# Reading an Antibody Interface on an Actinomycete Synthase

The target was deoxyxylulose-5-phosphate synthase from Actinomycetes, possibly a single domain of it. This enzyme catalyzes the first step of a bacterial route to isoprenoids. The binder was an antibody Fv, a heavy chain paired with a light chain. The structures were modelled, and every verdict on binding was likewise a computed prediction, never a measurement.

Target sequence: MRQRTHHVCLSCRKGFKRDLGAPAGPCPDCAEAMVEAGEQLAVPPRADRDAWRALTVVLGAGLRFHPECRCCNDGPGYRPRTMREVRERREEAARSGRPLAEVLAEPGPWARI

Starting design: VH: QVQLVQSGAEVKKPGSSVKVSCKASGGSIKKSYISWVRQAPGQGLEWMGWILVSTGLTNYAQKFQGRVIITADESSNTAYMELNSLKSEDTAVYYCAKMRKLPSANPNDPLQLVFEIWGQGTMVTVSS VL: DIVLTQTPLSLPVSLGDQASISCRSSQSLLLLDGSNALHWYLQKPGQSPKLLIYKATNRHSGVPDRFSGSGSGTDFTLKISRVEAEDLGVYFCSQSFTIESFTFGAGTKLELK

Residues are numbered sequentially along each chain. The target's site combined a loop around S11 and C12, a second loop at C30 to M34, a small greasy patch formed by V35, L59, G60 and A61, and helices rich in arginine (R49, R53, R90). In the starting design, heavy CDR-H1 and CDR-H2 covered the S11 loop and the arginines, and CDR-H3 reached the greasy patch. The light chain added I99 against G60 and E100 in a salt bridge with R90. This design was the first incumbent, and each mutant was compared with the incumbent of its moment.

## 1. Heavy L57I

This CDR-H2 mutation was predicted to impair binding severely, so the incumbent stayed. Heavy L57 had lain against the target's R53, T56, V57 and M83. With isoleucine, the model no longer settled on a trustworthy placement. The two side chains are equally greasy, so the difference probably lay in shape: isoleucine branches closer to the backbone.

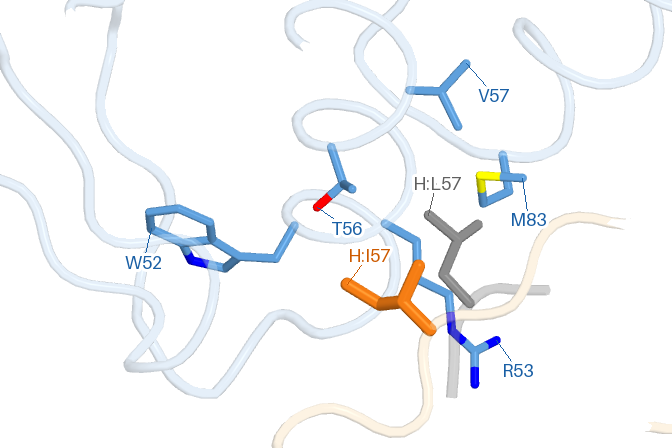
Heavy L57I, with the old side chain in gray, the new one in orange, and target residues R53, T56, V57 and M83 in blue. Only one of the repeated predictions is pictured each time, with dashes for its possible hydrogen bonds; the text counts only contacts that most of the models share.

## 2. Heavy Y33H

Changing this CDR-H1 tyrosine was expected to hurt badly, and the mutant was dropped. Heavy Y33 had only grazed the target's T56, yet the histidine version gave no reliable pose. So slight a contact does not explain so large a loss.

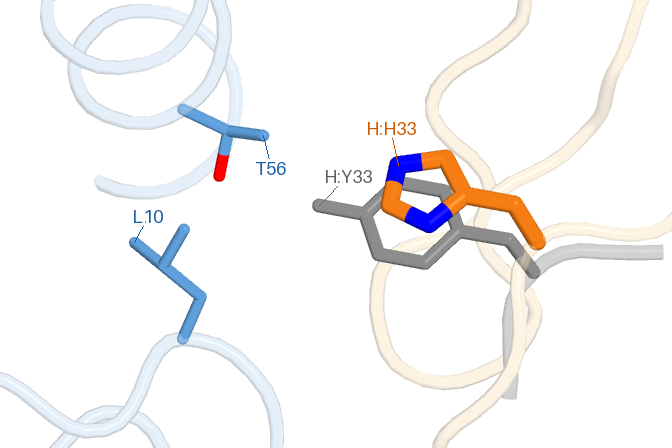
Heavy Y33H near target residues L10 and T56.

## 3. Heavy K31H/G56W

Together, these CDR-H1 and CDR-H2 mutations were computed to be strongly favorable, and both were carried forward. Heavy K31 had used its backbone to hydrogen-bond the target's S11; H31 hydrogen-bonded S11 and lay against S11, C30 and E32. Heavy G56 had barely met R53, whereas W56 rested on R49. Glycine has no side chain, so tryptophan probably added useful surface, but the pair was tested jointly and neither mutation can claim the gain.

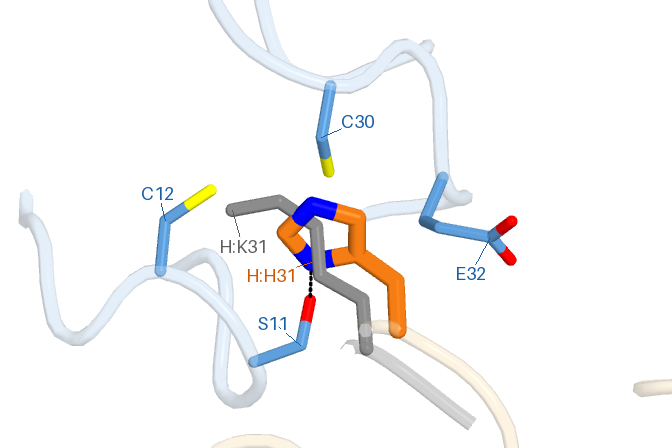
Heavy K31H beside target residues S11, C12, C30 and E32.

## 4. Heavy K101R

This CDR-H3 mutation was predicted to improve binding, and R101 joined H31 and W56 in the incumbent. Heavy K101 had made only light contact with the target's E32 and A33. The arginine side chain hydrogen-bonded the backbones of A33 and M34 and covered A33, while nearby heavy L111 newly reached V35 and L59. Arginine can form more hydrogen bonds than lysine, which may be why it did better here.

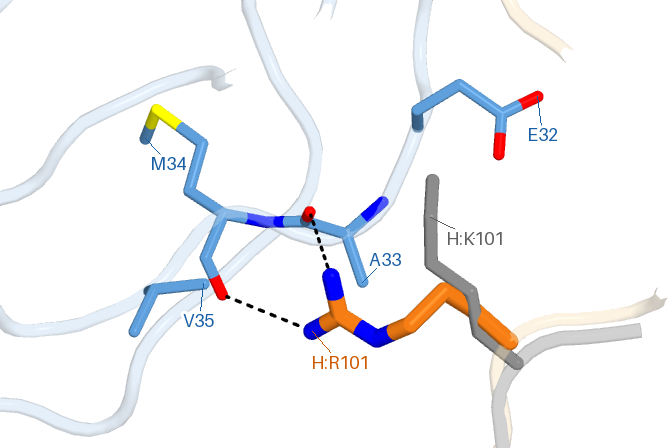
Heavy K101R beside target residues E32, A33, M34 and V35.

## 5. Heavy Y33T/L111H

The double mutant was expected to be much worse, and the incumbent was kept. Heavy L111 had nestled against the target's V35, L59 and G60 while sharing a backbone-to-backbone hydrogen bond with G60. H111 kept the neighbors but bonded G60's backbone through its side chain instead. T33 lost Y33's faint touch on L10 and T56, and heavy T58 and N59 let go of R90. A polar ring may suit the greasy patch poorly, though the two mutations cannot be separated.

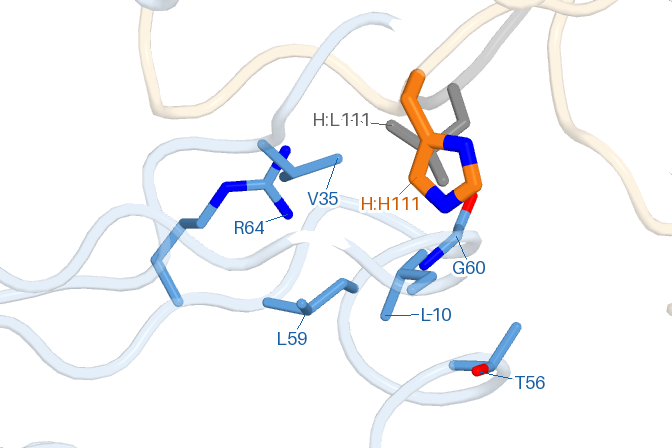
Heavy L111H among target residues V35, L59 and G60.

## 6. Heavy L52D

This CDR-H2 mutation was computed to be highly unfavorable and was not kept. Heavy L52 had made slight contact with the target's L10, S11 and T56; with aspartate, no dependable pose emerged. Placing a charge where a greasy side chain had been was a likely cause.

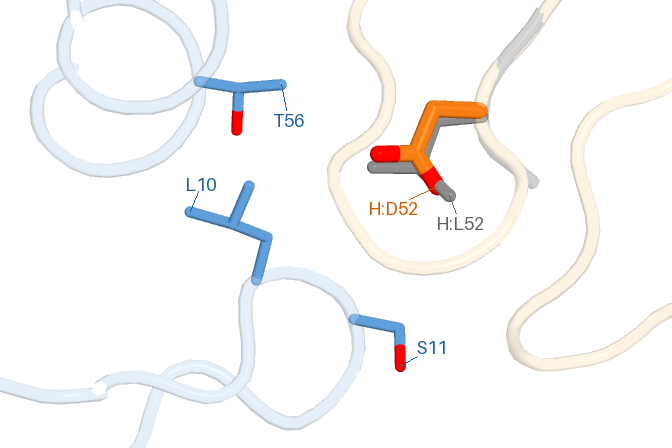
Heavy L52D, laid onto the earlier design's pose, near target residues L10, S11 and T56.

## 7. Heavy L111Y

Tested alone, this mutation was predicted to impair binding greatly, leaving the incumbent in place. Y111 still met the target's V35 and G60 and added L10, but it lost L59 and the backbone pairing with G60. Heavy R101 turned to a salt bridge with E32 and gave up its bond to A33's backbone, and heavy P110 left A61. Tyrosine is larger than leucine and carries a polar hydroxyl, so it probably fitted this patch less well.

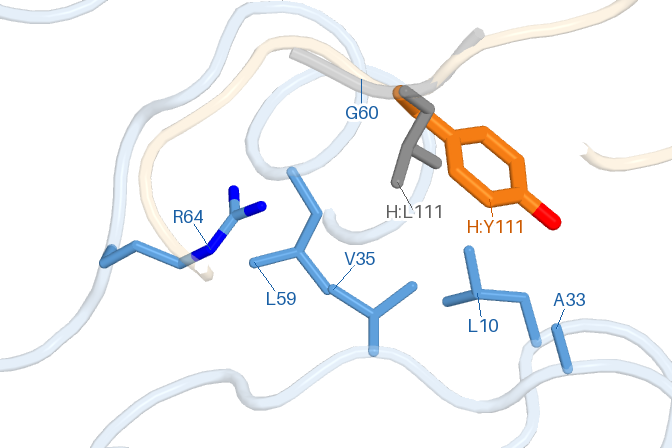
Heavy L111Y near target residues L10, V35, L59 and G60.

## 8. Heavy N108S/L113F

These two CDR-H3 mutations were expected to make essentially no difference, and the incumbent was retained. Heavy N108 had hydrogen-bonded the target's H66, while S108 only brushed G62 and R64. Position 113 had no steady contact before or after. The H66 bond may therefore have mattered little, unless L113F masked its loss.

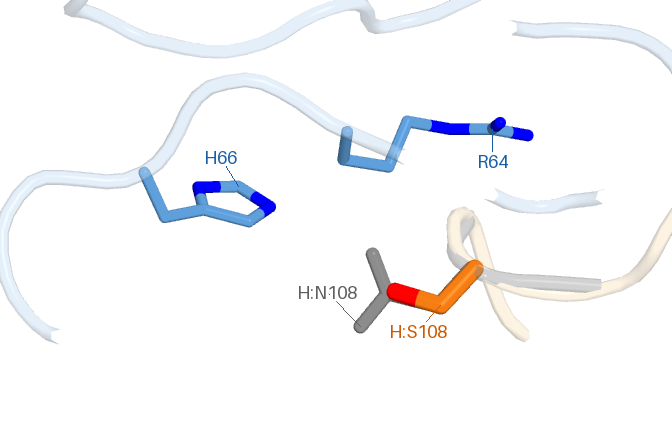
Heavy N108S near target residues R64 and H66.

## 9. Heavy H31K

Restoring the original lysine in the current background was computed to be unfavorable, so H31 remained. K31 still lay against the target's S11 and C30, but the hydrogen bond to S11 and the contact with E32 were gone. Lysine lacks histidine's flat aromatic ring, a plausible reason for the poorer fit.

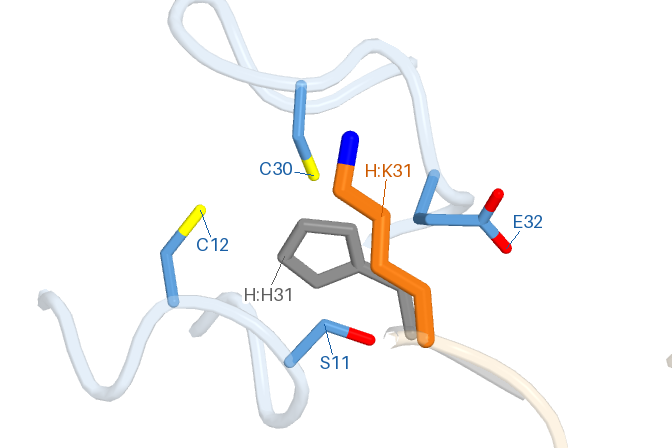
Heavy H31K beside target residues S11, C12, C30 and E32.

## 10. Heavy Y33E/W56Y

This pair was predicted to impair binding, and neither mutation was adopted. E33 held no lasting contact in place of Y33's light touch on the target's L10 and T56. Y56 skimmed R49 and R53, much as W56 had skimmed R53. Elsewhere, heavy T58 and N59 lost R90, while heavy R101 gained a hydrogen bond to S11. The contacts do not show which mutation was responsible.

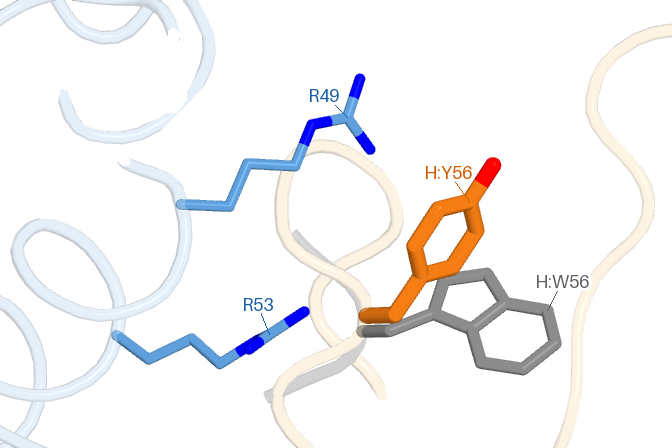
Heavy W56Y near target residues R49 and R53.

## 11. Heavy T55K

This CDR-H2 mutation was expected to hurt a great deal, and the incumbent stood. Heavy T55 had rested on the target's R13 and used its backbone to hydrogen-bond R53. With lysine, the modelled complex lost any convincing arrangement. A positive charge added among R13, R49 and R53 was probably repelled.

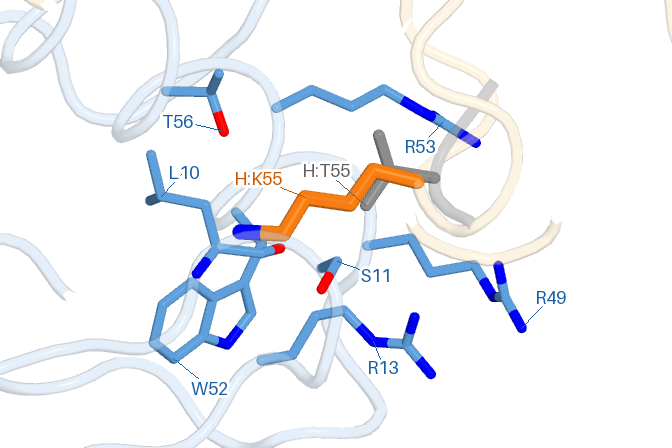
Heavy T55K, laid onto the earlier design's pose, near target residues R13, R49 and R53.

## 12. Heavy H31F

Phenylalanine at this position was computed to be very unfavorable, and H31 was kept again. F31 stayed against the target's S11 and C30 and bonded S11 through its backbone, but it lost E32 and the hydrogen bond H31 had made. Phenylalanine keeps an aromatic ring but cannot hydrogen-bond through its side chain, which suggests that the ring alone was not enough.

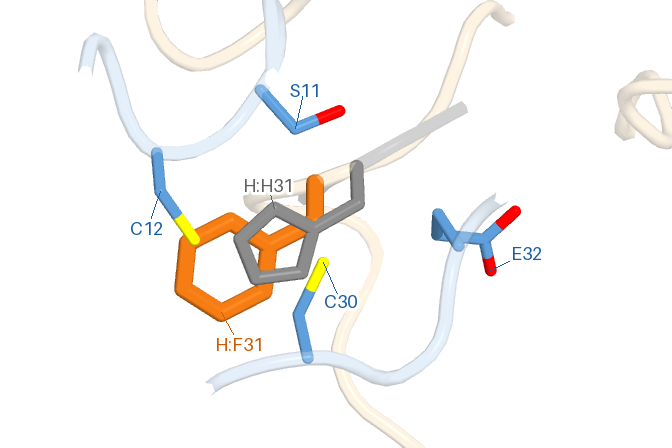
Heavy H31F beside target residues S11, C12, C30 and E32.

## 13. Heavy Y33I/S54Y

The combination was predicted to impair binding severely, so the incumbent was unchanged. Heavy S54 had hydrogen-bonded the backbone of the target's S11 through its side chain, and R13 and R49 through its own backbone. Y54 covered C12, R13 and R46 and bonded R46, but lost S11 and R49. I33 found no stable partner. Tyrosine's bulk may have displaced the compact serine arrangement, though Y33I could also have contributed.

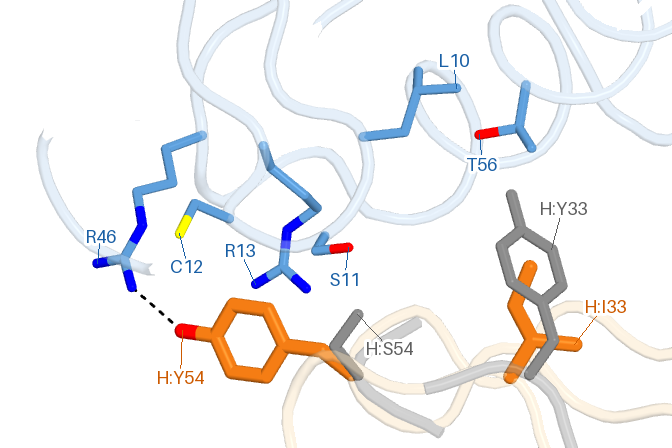
Heavy Y33I and S54Y near target residues L10, S11, R13 and R46.

## 14. Heavy L57M/T58R

This CDR-H2 pair was expected to hurt, and the incumbent survived. M57 kept all of L57's neighbors on the target: R53, T56, V57 and M83. R58 only grazed R90, where T58 had made a backbone hydrogen bond, and heavy N59 lost R90 too. Like charges at R58 and R90 offer a possible reason, but L57M was not tested separately.

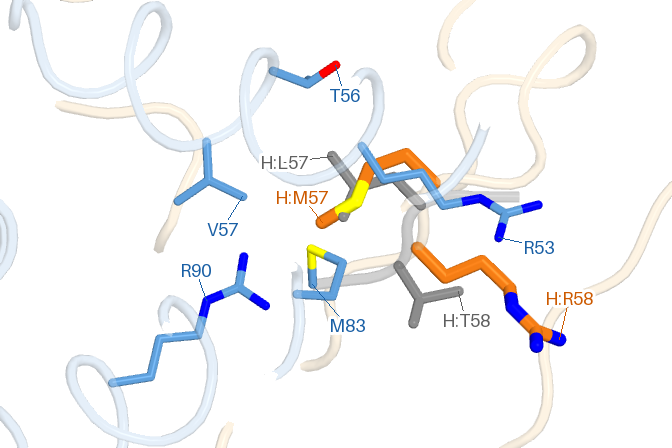
Heavy L57M and T58R near target residues R53, V57, M83 and R90.

## 15. Heavy L52T

Threonine here was computed to be strongly unfavorable, and L52 was retained. T52 made no durable contact, replacing L52's slight touch on the target's L10, S11 and T56, and heavy L111 withdrew from L59. Threonine is smaller and more polar than leucine, so lost greasy surface was the likely cause.

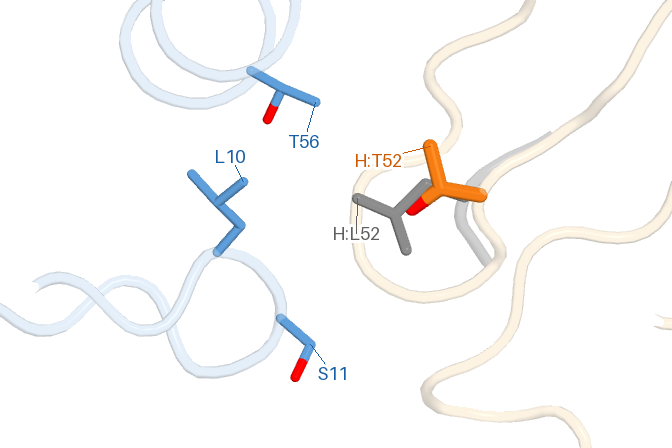
Heavy L52T near target residues L10, S11 and T56.

## 16. Heavy R101L/P110L

The double mutant was predicted to bind about as well as the incumbent, which was kept. L101 still covered the target's A33 but lost the hydrogen bonds to the A33 and M34 backbones. L110 stayed on A61, as P110 had. Heavy T58 and N59 also lost R90, so losing those contacts need not be costly. Greasy contact may have offset the lost polar bonds, though the two mutations came together.

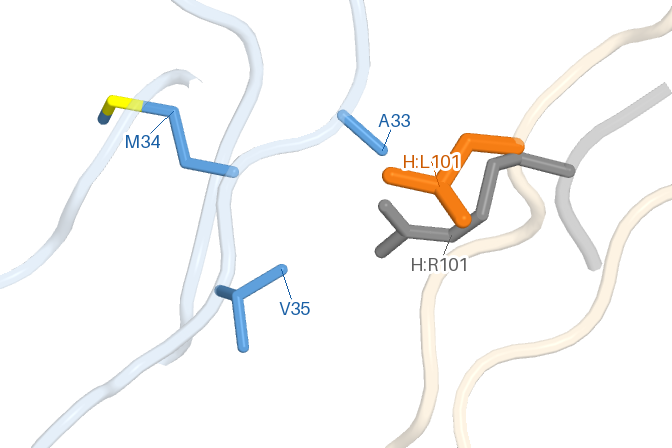
Heavy R101L near target residues A33, M34 and V35.

## 17. Heavy N108R/L111Y

This pair was expected to be far worse, and the incumbent remained. R108 lay against the target's H66 instead of hydrogen-bonding it. Y111 touched L10, V35, L59 and G60 but again lacked the backbone pairing with G60. Since L111Y alone had already been strongly unfavorable in the predictions, the effect of N108R stays unknown.

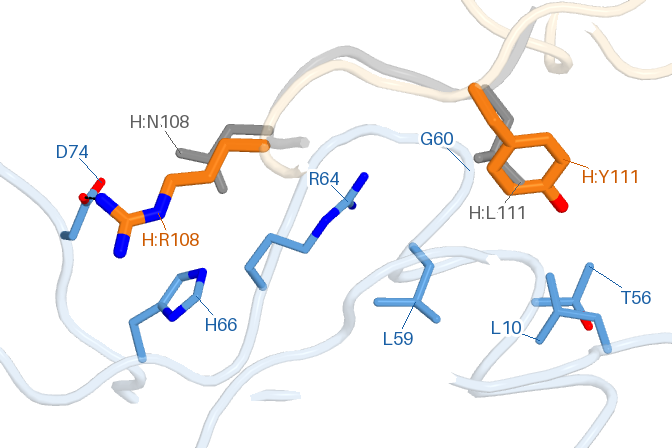
Heavy N108R and L111Y near target residues L10, L59, G60 and H66.

## The final design

The best design was the incumbent from trial 4, carrying heavy K31H, G56W and K101R. It was predicted to bind far better than the starting design.

Final design: VH: QVQLVQSGAEVKKPGSSVKVSCKASGGSIKHSYISWVRQAPGQGLEWMGWILVSTWLTNYAQKFQGRVIITADESSNTAYMELNSLKSEDTAVYYCAKMRRLPSANPNDPLQLVFEIWGQGTMVTVSS VL: DIVLTQTPLSLPVSLGDQASISCRSSQSLLLLDGSNALHWYLQKPGQSPKLLIYKATNRHSGVPDRFSGSGSGTDFTLKISRVEAEDLGVYFCSQSFTIESFTFGAGTKLELK

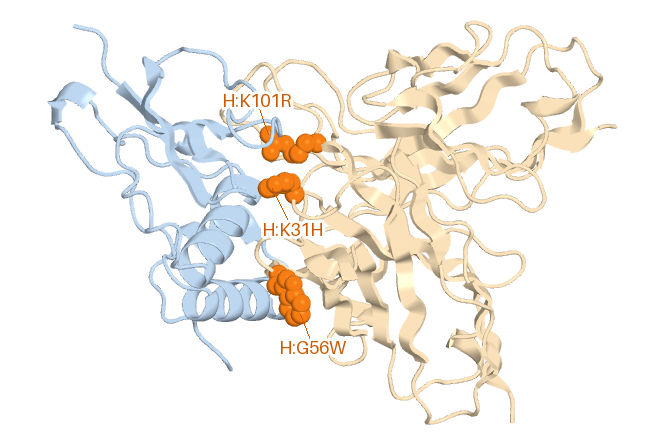
The whole final complex, with the target in pale blue, the binder in pale orange, and the side chains changed from the start as orange spheres.

## What this target wants from a binder

The predictions favored histidine at heavy 31, facing the S11 loop: lysine and phenylalanine each did worse alone, which points to a side chain both aromatic and able to hydrogen-bond. At heavy 101, beside A33 and M34, arginine outdid lysine, while leucine was tolerated alongside P110L. Tryptophan at heavy 56 came with a large gain, but its own share was never isolated.

Against the greasy patch, heavy 111 called for leucine; tyrosine was strongly disfavored on its own, and histidine fared badly in a pair. Heavy 52 also favored leucine over aspartate or threonine. Heavy 57 favored leucine over isoleucine, with methionine unresolved.

Near the target's arginines, the predictions advised against lysine at heavy 55, and arginine at heavy 58 looked doubtful. Small S54 appeared worth keeping, though its replacement was tested only in a pair. Heavy Y33 was best left alone: histidine was strongly disfavored, and every pair that changed it did worse, for reasons the contacts do not reveal. Heavy N108 seemed more forgiving, at least toward serine. The light-chain contacts, I99 on G60 and E100 with R90, were never varied, so their importance remains open.